The target is an SRPBCC family protein from Actinomycetota.

Target sequence: MARITVSIELPATPARVWEVVEPIENHTEWMADAVAIRFVNEQRRGVGTKFLCDTKVGPIRLTDHMEITAWEPERVMGVTHTGVVTGTGQFTIEPAATAGHSKFTWSEELHFPWWLGGAIGEVVGGSLVMKTIWRRNLKKLRALFL

Starting antibody Fv, with each chain numbered sequentially: VH: QVQLQESGPGLVKPSETLSLTCTVSGFSVAMYLLHWVRQAPGKGLEWLGVIESNGNTHYNTPFTSRLTISVDTSKNQFSLKLSSVTAADTAVYYCARHGGMFISHWGQGTLVTVSS VL: EIVLTQSPDFQSVTPKEKVTITCRASQSEIWVMHWYQQKPDQSPKLLIKHTDTLESGIPSRFSGSGSGTDFTLTINSLEAEDAATYYCQQSSGDTLTFGQGTKLEIK

Modelled complex:
């Protein structure tokens, strides 16, 4: 199981950050590995929202099956992964020490099928790849507020 | 230089256990996922199973009751046992190394004939 | 469980022709396909990985494409040495699956 936690300071209030990240369909604008988001039904927001995320990481292309499991405006959005890759992910938004700024934290715990690994080092490398991807994604998110 | 070589008896009697060993060089069996694949004469490739670096195994569904894959890190080898064989188990058996979502390196293959 | 269906099963081809082999996956959760070449009395050899990336040492006349459930292997300007059986392969769930194979022979 690969596990990561990464954070970035955003020059925006938690309310402003939430306004940007709340539309799930717009996550492709700052998540470089997300190619497309497709909702399963009419629900677009809140706990129980189900969507597919077409994901590309290097040569690997797959569809993640996602369901929102936590939804606290201006504070938390959490998801569960079902399908090929399983596990949980969430972001949290907190006021930063600098007034009008926020600390945005992404944490994720994923289980990959055996055929995505090739050696013991791939399990450790998987966490490094996830951190690299999410650090880049968080920098792209911050750019939306500059 | 990565190499894999199968070895074992080429003739096995029905109802007995087919036993093969794969000897590898150029890498450690402890560091890679390792496959067995077979091919009946004139037929396609059939995946049998894989052993993970931690010793966990995954077997193709038809073989779950008869197949055992194991590893001997001290000899840099891994092995296949297939119990209760019949003529339908006559095939060329390949050992192979995992390379991501695919098989990157194959052994030369060894024909095993199941016959009286 | 993924089923991979190749087309055609067999094709007799003329040198220098363009040859296309298809592979259809029964499910679309994995959007990549891998291809192997097996010449008579030889072990399989990895040809293309991740749909479109040639393995080292493979001639550029080979190419791969596709997405979702539909994938192709193309041989531009077939050579006599390309007479072989070709297999597609995908992993999904807890298993690794091969297509049934496509045999190419020279006319």
């Amino acid at each position: 199981m690969a596990r990561i936690t990464v954070s970035i300071e955003l020059p925006a209030t938690p309310a402003r950050v939430w306004e940007v990240v709340e539309p799930i369909e717009n996550h492709t604008e700052w998540m470089a590995d997300a190619v497309a988001i497709r909702f399963v039904n009419e629900q677009r927001r809140g706990v129980g929202t189900k969507f597919l995320c077409d994901t590309k990481v290097g040569p690997i292309r797959l569809t993640d099956h996602m369901e929102i499991t936590a939804w606290e405006p201006e504070r938390v959005m959490g998801v569960t992964h079902t399908g090929v890759v399983t596990g949980t992910g969430q972001f949290t938004i907190e006021p930063a020490a600098t007034a009008g700024h926020s600390k945005f934290t992404w944490s994720e715990e994923l289980h990959f099928p055996w055929w995505l690994g090739g050696a013991i080092g791939e399990v450790v490398g998987g966490s490094l790849v996830m951190k690299t991807i999410w650090r880049r994604n968080l920098k792209k998110l911050r750019a939306l507020f500059l | 230089q990565v190499q894999l070589q199968e070895s074992g008896p080429g003739l096995v009697k029905p109802s007995e256990t087919l036993s093969l060993t794969c000897t590898v060089s150029g890498f450690s069996v402890a560091m890679y996922l390792l496959h067995w694949v077979r091919q009946a004469p004139g037929k396609g490739l059939e995946w049998l199973g894989v052993i993970e670096s931690n010793g966990n195994t995954h077997y193709n569904t038809p073989f779950t009751s008869r197949l055992t894959i194991s590893v001997d890190t001290s000899k840099n080898q891994f092995s296949l046992k297939l119990s209760s064989v019949t003529a339908a188990d006559t095939a060329v058996y390949y050992c192979a190394r995992h390379g991501g979502m695919f098989i990157s390196h194959w052994g030369q293959g060894t024909l095993v004939t199941v016959s009286s | 469980e993924i089923v991979l269906t190749q087309s055609p099963d067999f094709q007799s081809v003329t040198p220098k022709e363009k040859v296309t082999i298809t592979c259809r996956a029964s499910q679309s959760e994995i959007w990549v396909m891998h291809w192997y070449q097996q010449k008579p009395d030889q072990s399989p050899k990895l040809l293309i990985k991740h749909t479109d990336t040639l393995e080292s040492g493979i001639p550029s006349r080979f190419s791969g494409s596709g997405s979702g459930t539909d994938f192709t292997l193309t041989i531009n300007s077939l050579e006599a040495e390309d007479a072989a059986t070709y297999y597609c392969q995908q992993s999904s769930g807890d298993t690794l699956t091969f297509g049934q194979g496509t045999k190419l022979e020279i006319k």

Nothing here is measured experimentally; both the structures and the binding effects are computational predictions.

Q: Is predicted binding enhanced in the variant with light S91F and light D94N?

A: No, it is greatly diminished. In the parent sequence, these CDR-L3 residues engage adjacent target tryptophans: Ser91 rests against Trp115, and Asp94 hydrogen-bonds to Trp114 through backbone and side chain. Phenylalanine may crowd the site, and asparagine removes a charge, but the variant has no reliable model and the effects cannot be separated.

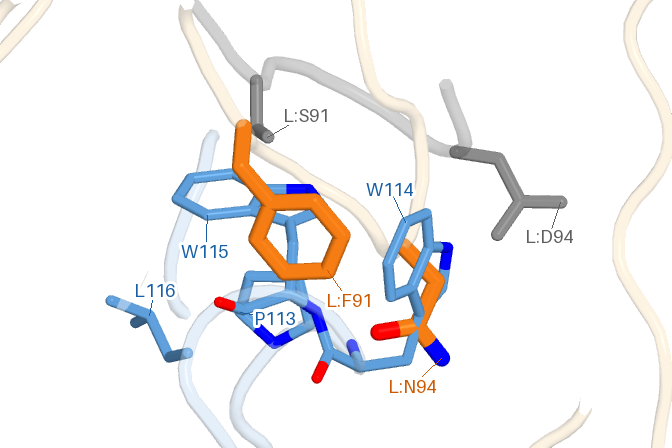
Light S91F and D94N are overlaid on the parent pose near target Trp114 and Trp115, with old side chains gray, new ones orange and target residues blue. Only one of the repeated predictions is pictured each time, with dashes for its possible hydrogen bonds; the text follows the consensus of the predictions, so the two can differ.

Q: Does heavy H58D with light S91F raise predicted binding?

A: It doesn't; it lowers it sharply. Heavy His58 in CDR-H2 lies against target Trp114, and aspartate replaces that ring with a negative charge. The new contacts are uncertain. Both variants so far contain light Phe91, which casts suspicion on its bulk, though neither isolates it.

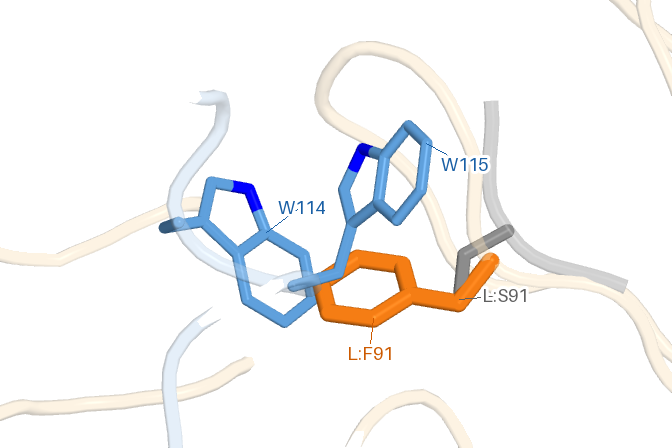
Light S91F is overlaid on the parent pose beside target Trp114 and Trp115.

Q: Say we introduce heavy M101L. Is the prediction a gain, a loss or no real change in binding?

A: A loss. Heavy Met101 in CDR-H3 fits against target Ile60, Trp115 and Leu116. Leucine is also hydrophobic, so its branched shape may suit this patch less well than flexible methionine, although the variant cannot be placed well enough to check.

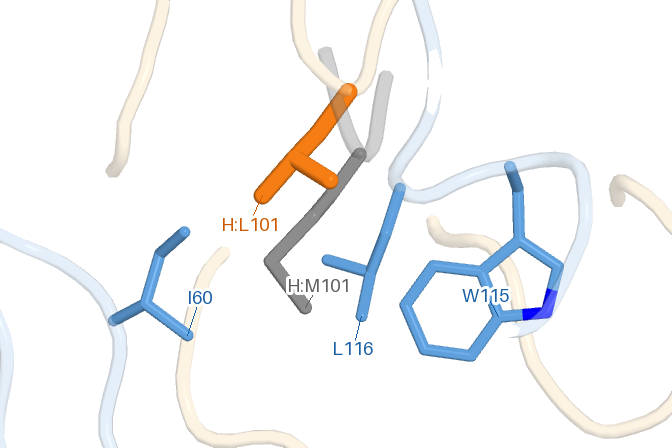
Heavy M101L is shown with target Ile60, Trp115 and Leu116.

Q: With heavy H58I and light T95L, is the variant modelled as a stronger binder than the parent sequence, or a weaker one?

A: A much weaker one. Isoleucine removes the heavy His58 ring from beside target Trp114, while leucine enlarges light Thr95, a CDR-L3 residue that only grazes target Trp114 and Trp115. No dependable structure emerges, and either substitution could be responsible.

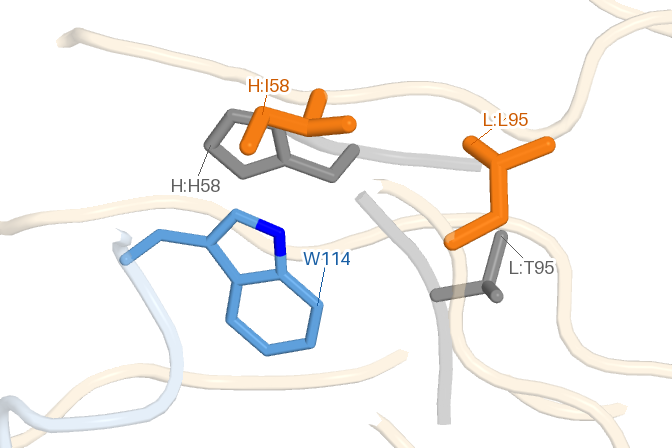
Heavy H58I and light T95L appear near target Trp114.

Q: Do heavy H58S and light W31P enhance computed binding?

A: No, they diminish it greatly. Light Trp31 in CDR-L1 lies against target Asp54 and Arg61, pairs backbones with Arg61 and hydrogen-bonds to Thr63. Proline lacks both the broad ring and a backbone NH, and serine offers target Trp114 less surface than heavy His58 does. Both costs are plausible, but the variant's placement is unresolved.

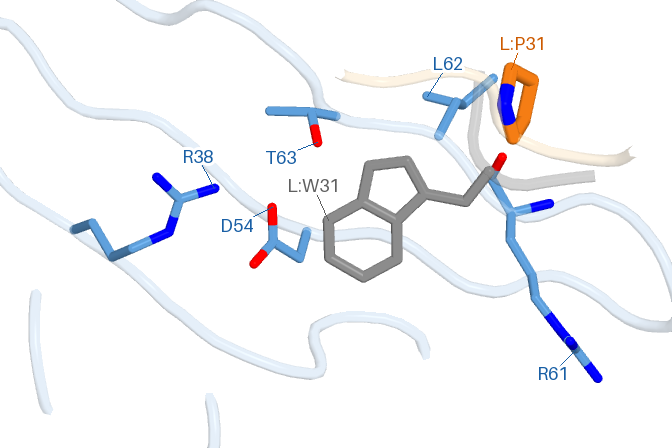
Light W31P is superimposed on the parent pose near target Asp54, Arg61 and Thr63.

Q: Does pairing light E29Q with light D94L raise expected binding?

A: It doesn't; binding is predicted to fall steeply. Light Glu29 in CDR-L1 pairs backbones with target Thr63, hydrogen-bonds to His65 and touches Val84. Glutamine can still form hydrogen bonds, whereas leucine cannot replace the side-chain bond from light Asp94 to target Trp114. Without a trustworthy model, the cause stays open.

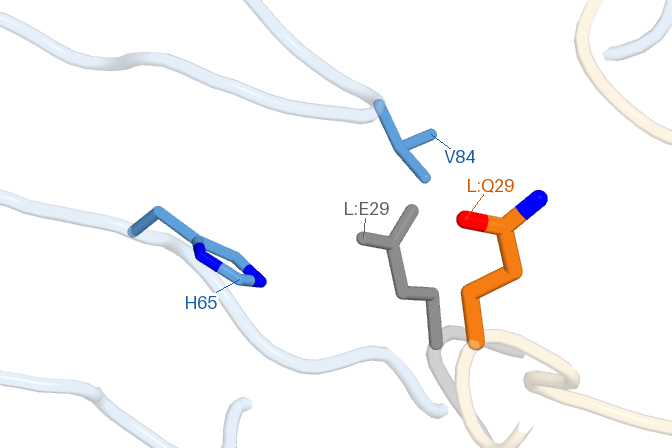
Light E29Q is overlaid on the parent pose beside target His65 and Val84.

Q: Suppose we make light V32F. Gain, loss or no real change in predicted binding?

A: A large loss. Light Val32 in CDR-L1 sits against target Arg61, where the loop meets a target strand. A phenyl ring may be too large for this close approach, though no reliable pose confirms a clash.

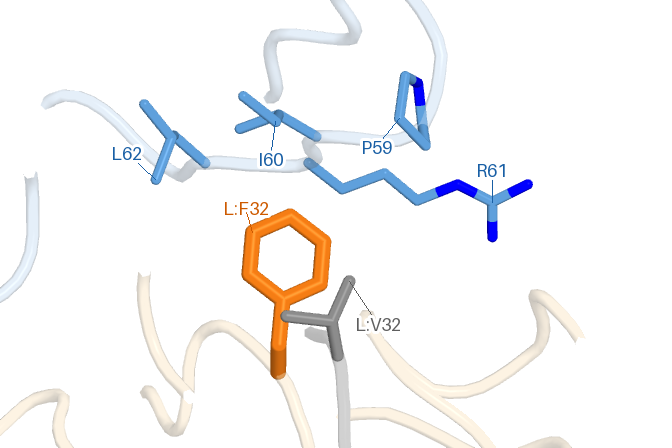
Light V32F is shown with target Pro59, Ile60, Arg61 and Leu62.

Q: Is the light E29T variant predicted to be a stronger binder than the parent sequence, or a weaker one?

A: A stronger binder, and E29T is carried forward. Threonine keeps the backbone bond to target Thr63 but gives up His65 and Val84. Its β-branched shape may favor the extended backbone that pairs with a strand. Elsewhere, heavy Tyr32 and His98 reach target Ala119, while light Val32 and His50 lose target Arg61 and Pro59, respectively, so the benefit need not be local.

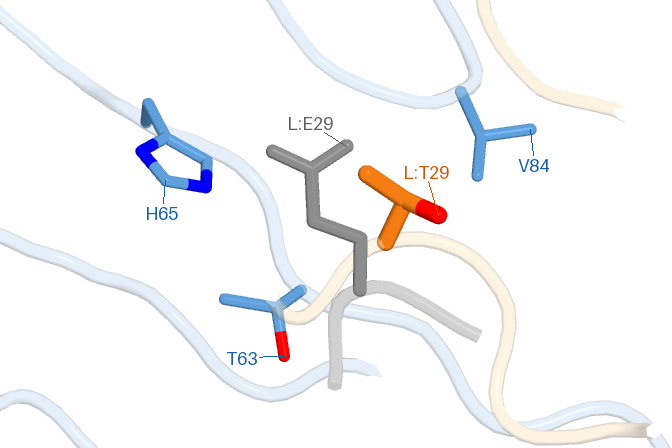
Light E29T appears beside target Thr63, His65 and Val84.

Q: Is modelled binding enhanced by light I30W and light W31Y?

A: No, it is greatly diminished. At light position 30, isoleucine touches target Val84 and Trp115; tryptophan keeps Val84 but exchanges Trp115 for Leu62 and Thr63. Light Tyr31 still touches target Arg61 but loses the hydrogen bonds to Arg61 and Thr63. The binder shifts, suggesting that the pair disturbs how CDR-L1 aligns with the strand.

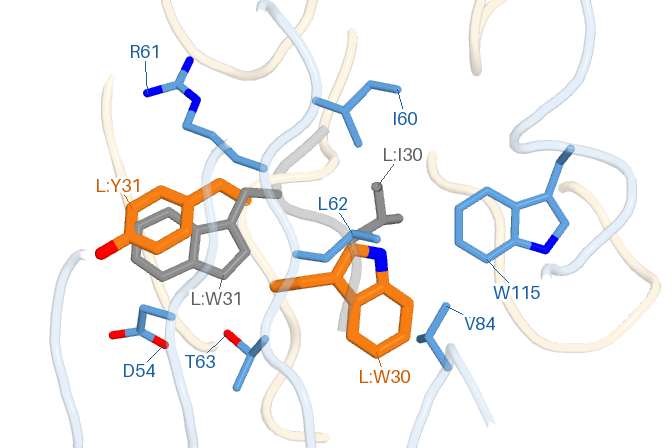
Light I30W and W31Y are shown with target Arg61, Leu62, Thr63, Val84 and Trp115.

Q: Does light H50W raise predicted binding?

A: It doesn't; the prediction is about flat, and the parent sequence stays. Light His50 in CDR-L2 has no consistent contact in this parent, whereas tryptophan reaches target Pro59 and Ile60. Light Ser28, however, loses hydrogen bonds to target Thr63 and His65, so gains and losses may cancel.

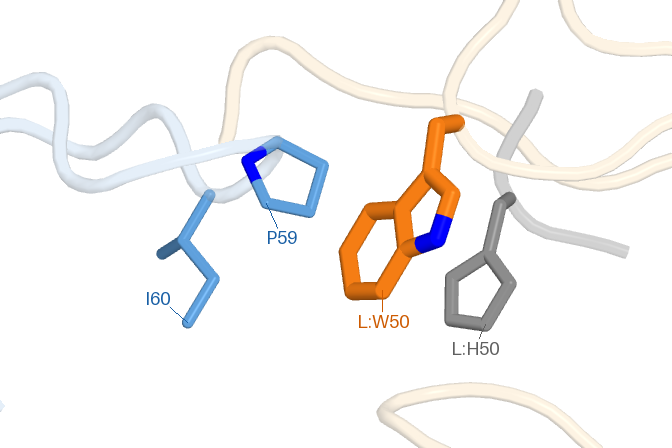
Light H50W appears next to target Pro59 and Ile60.

Q: Say we combine heavy H98V and light T29G. Gain, loss or no real change in computed binding?

A: A large loss. Heavy His98 in CDR-H3 touches target Trp114, Trp115 and Ala119, a span that valine probably cannot cover. Glycine may loosen the backbone through which light Thr29 bonds to target Thr63. The variant's structure is too uncertain to distinguish these explanations.

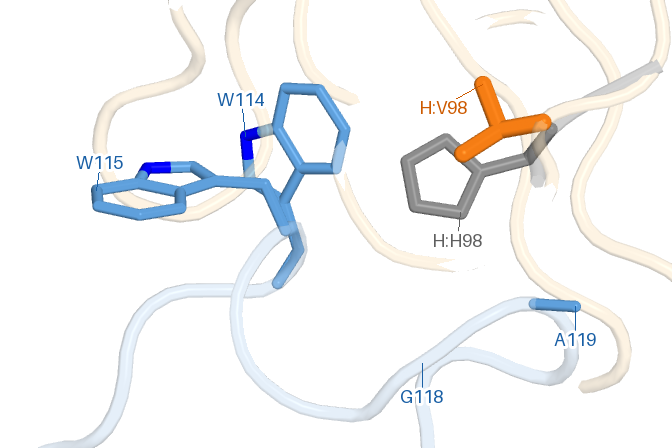
Heavy H98V is superimposed on the parent pose near target Trp114, Trp115 and Ala119.

Q: Do light S91V and light G93K give a stronger predicted binder than the parent sequence, or a weaker one?

A: A stronger binder, and both substitutions are kept. Light Val91 retains the contact with target Trp115, offering a nonpolar surface much smaller than phenylalanine. Light Lys93 loses glycine's backbone bond to target Trp115 but reaches Val84, presumably with its hydrocarbon stem. Better nonpolar packing by CDR-L3 may explain the gain, which belongs to the pair.

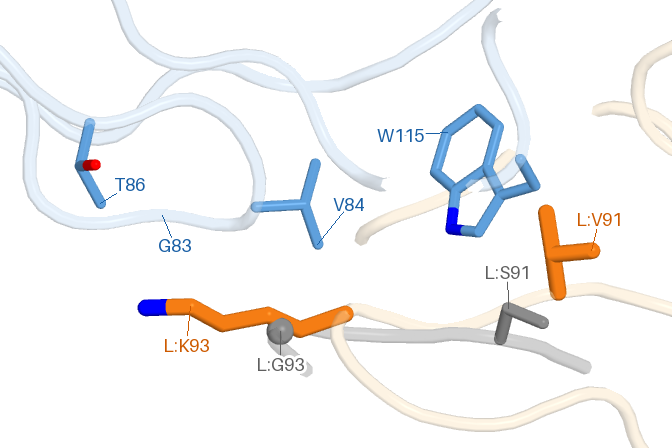
Light S91V and G93K are shown with target Gly83, Val84 and Trp115.

Q: Is expected binding enhanced by heavy L33H and light T29L?

A: No, it is diminished. Heavy Leu33 in CDR-H1 touches target Trp114 and Gly117; histidine keeps Trp114 and bonds to its backbone but loses Gly117. Light Leu29 preserves threonine's contacts and adds target His65. Losses elsewhere, including heavy Trp47 against target Trp114 and light Lys93 against target Val84, may outweigh the additions, but the contacts give no clear explanation.

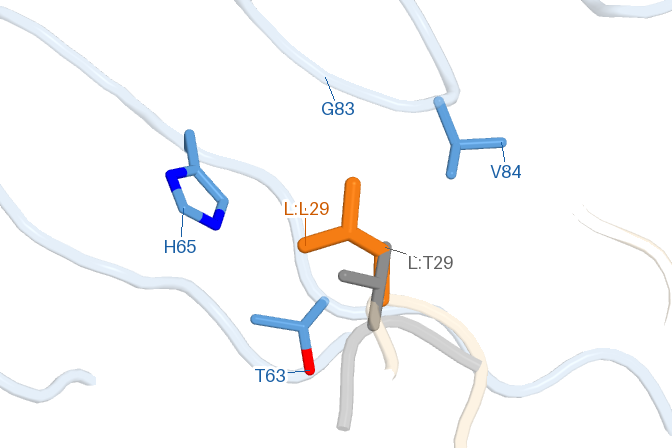
Light T29L appears with target Thr63, His65 and Val84.

Q: Does heavy H58V with light I30W raise modelled binding?

A: It doesn't; it lowers it greatly. Heavy His58 and light Ile30 rest against target Trp114 and Trp115, respectively, so both tryptophans get a differently shaped neighbor. The new arrangement cannot be modelled reliably. These positions also feature in earlier large losses, always alongside another substitution.

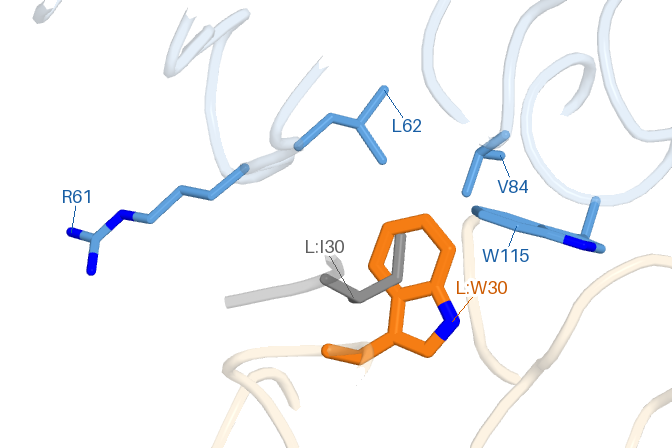
Light I30W is shown near target Leu62, Val84 and Trp115.

Q: Suppose we add light H50W and light K93Y. Gain, loss or no real change in predicted binding?

A: A gain, and both enter the parent sequence. Light His50 touches target Pro59 in the parent, and tryptophan extends that contact to Ile60. Light Tyr93 keeps target Val84, adds Gly83 and restores the backbone bond to Trp115. Since H50W alone makes little difference in an earlier parent, the tyrosine ring covering this target loop may matter more, although the two could cooperate.

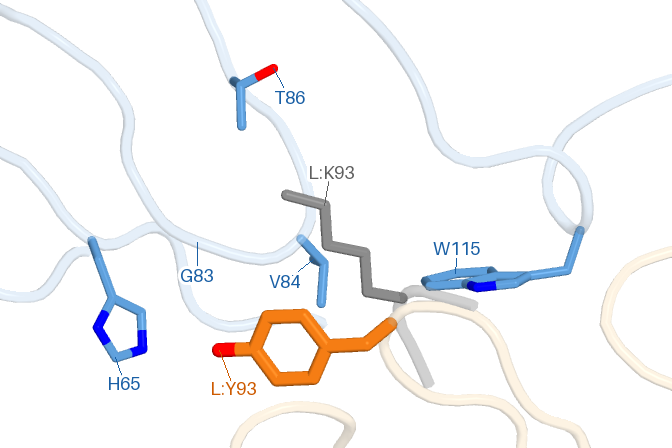
Light K93Y appears beside target Gly83, Val84 and Trp115.

Q: Is the light W31N variant computed to be a stronger binder than the parent sequence, or a weaker one?

A: A weaker one. Asparagine keeps the hydrogen bonds to target Arg61 and Thr63 and still touches Arg61. It loses the packing against target Asp54 and Leu62 and the bond to the Leu62 backbone, which suggests that tryptophan's broad ring supplies something a small polar group cannot.

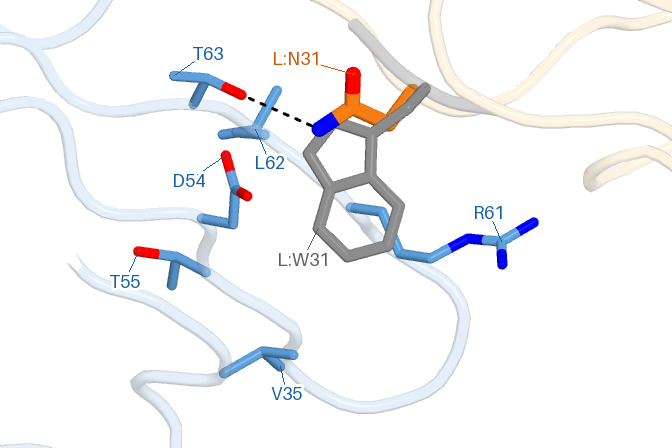
Light W31N is shown with target Asp54, Arg61, Leu62 and Thr63.

The best variant overall carries light E29T, H50W, S91V and G93Y, with the heavy chain unchanged. It is predicted to bind far better than the start, with a confidently modelled interface.

Its sequence: VH: QVQLQESGPGLVKPSETLSLTCTVSGFSVAMYLLHWVRQAPGKGLEWLGVIESNGNTHYNTPFTSRLTISVDTSKNQFSLKLSSVTAADTAVYYCARHGGMFISHWGQGTLVTVSS VL: EIVLTQSPDFQSVTPKEKVTITCRASQSTIWVMHWYQQKPDQSPKLLIKWTDTLESGIPSRFSGSGSGTDFTLTINSLEAEDAATYYCQQVSYDTLTFGQGTKLEIK

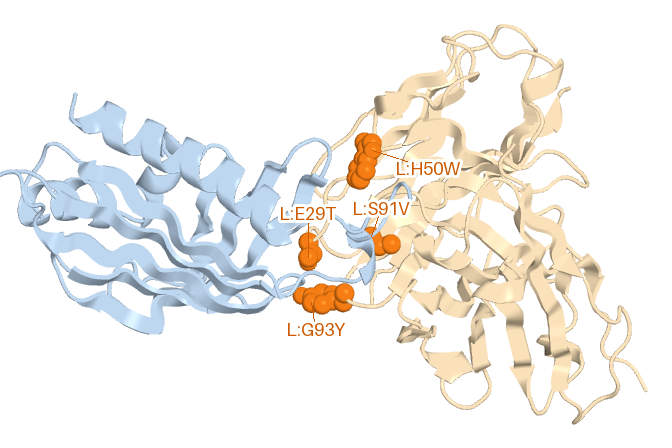
The whole final complex shows the target in pale blue and the binder in pale orange, with side chains that differ from the start as orange spheres.

The predictions favor a binder that closely surrounds target Trp114 and Trp115. Heavy Leu33, His35, Trp47, Val50, Glu52 and His58 enclose the first, mostly with rings and aliphatic groups, while light Asp94 supplies hydrogen bonds. The second meets heavy His98, flexible heavy Met101 and the compact, hydrophobic light Ile30 and Val91.

Along the target strand from Arg61 to Thr63, they favor backbone pairing, with a short threonine at light 29 and a broad tryptophan at light 31. At the edges, aromatic light Trp50 and Tyr93 are favored together, covering target Pro59 and Ile60 on one side and Gly83 and Val84 on the other.

Single substitutions argue against leucine at heavy 101, phenylalanine at light 32 and asparagine at light 31. Paired substitutions warn, less certainly, against large rings at light 30 and 91, and against replacing heavy His58, heavy His98 or light Asp94.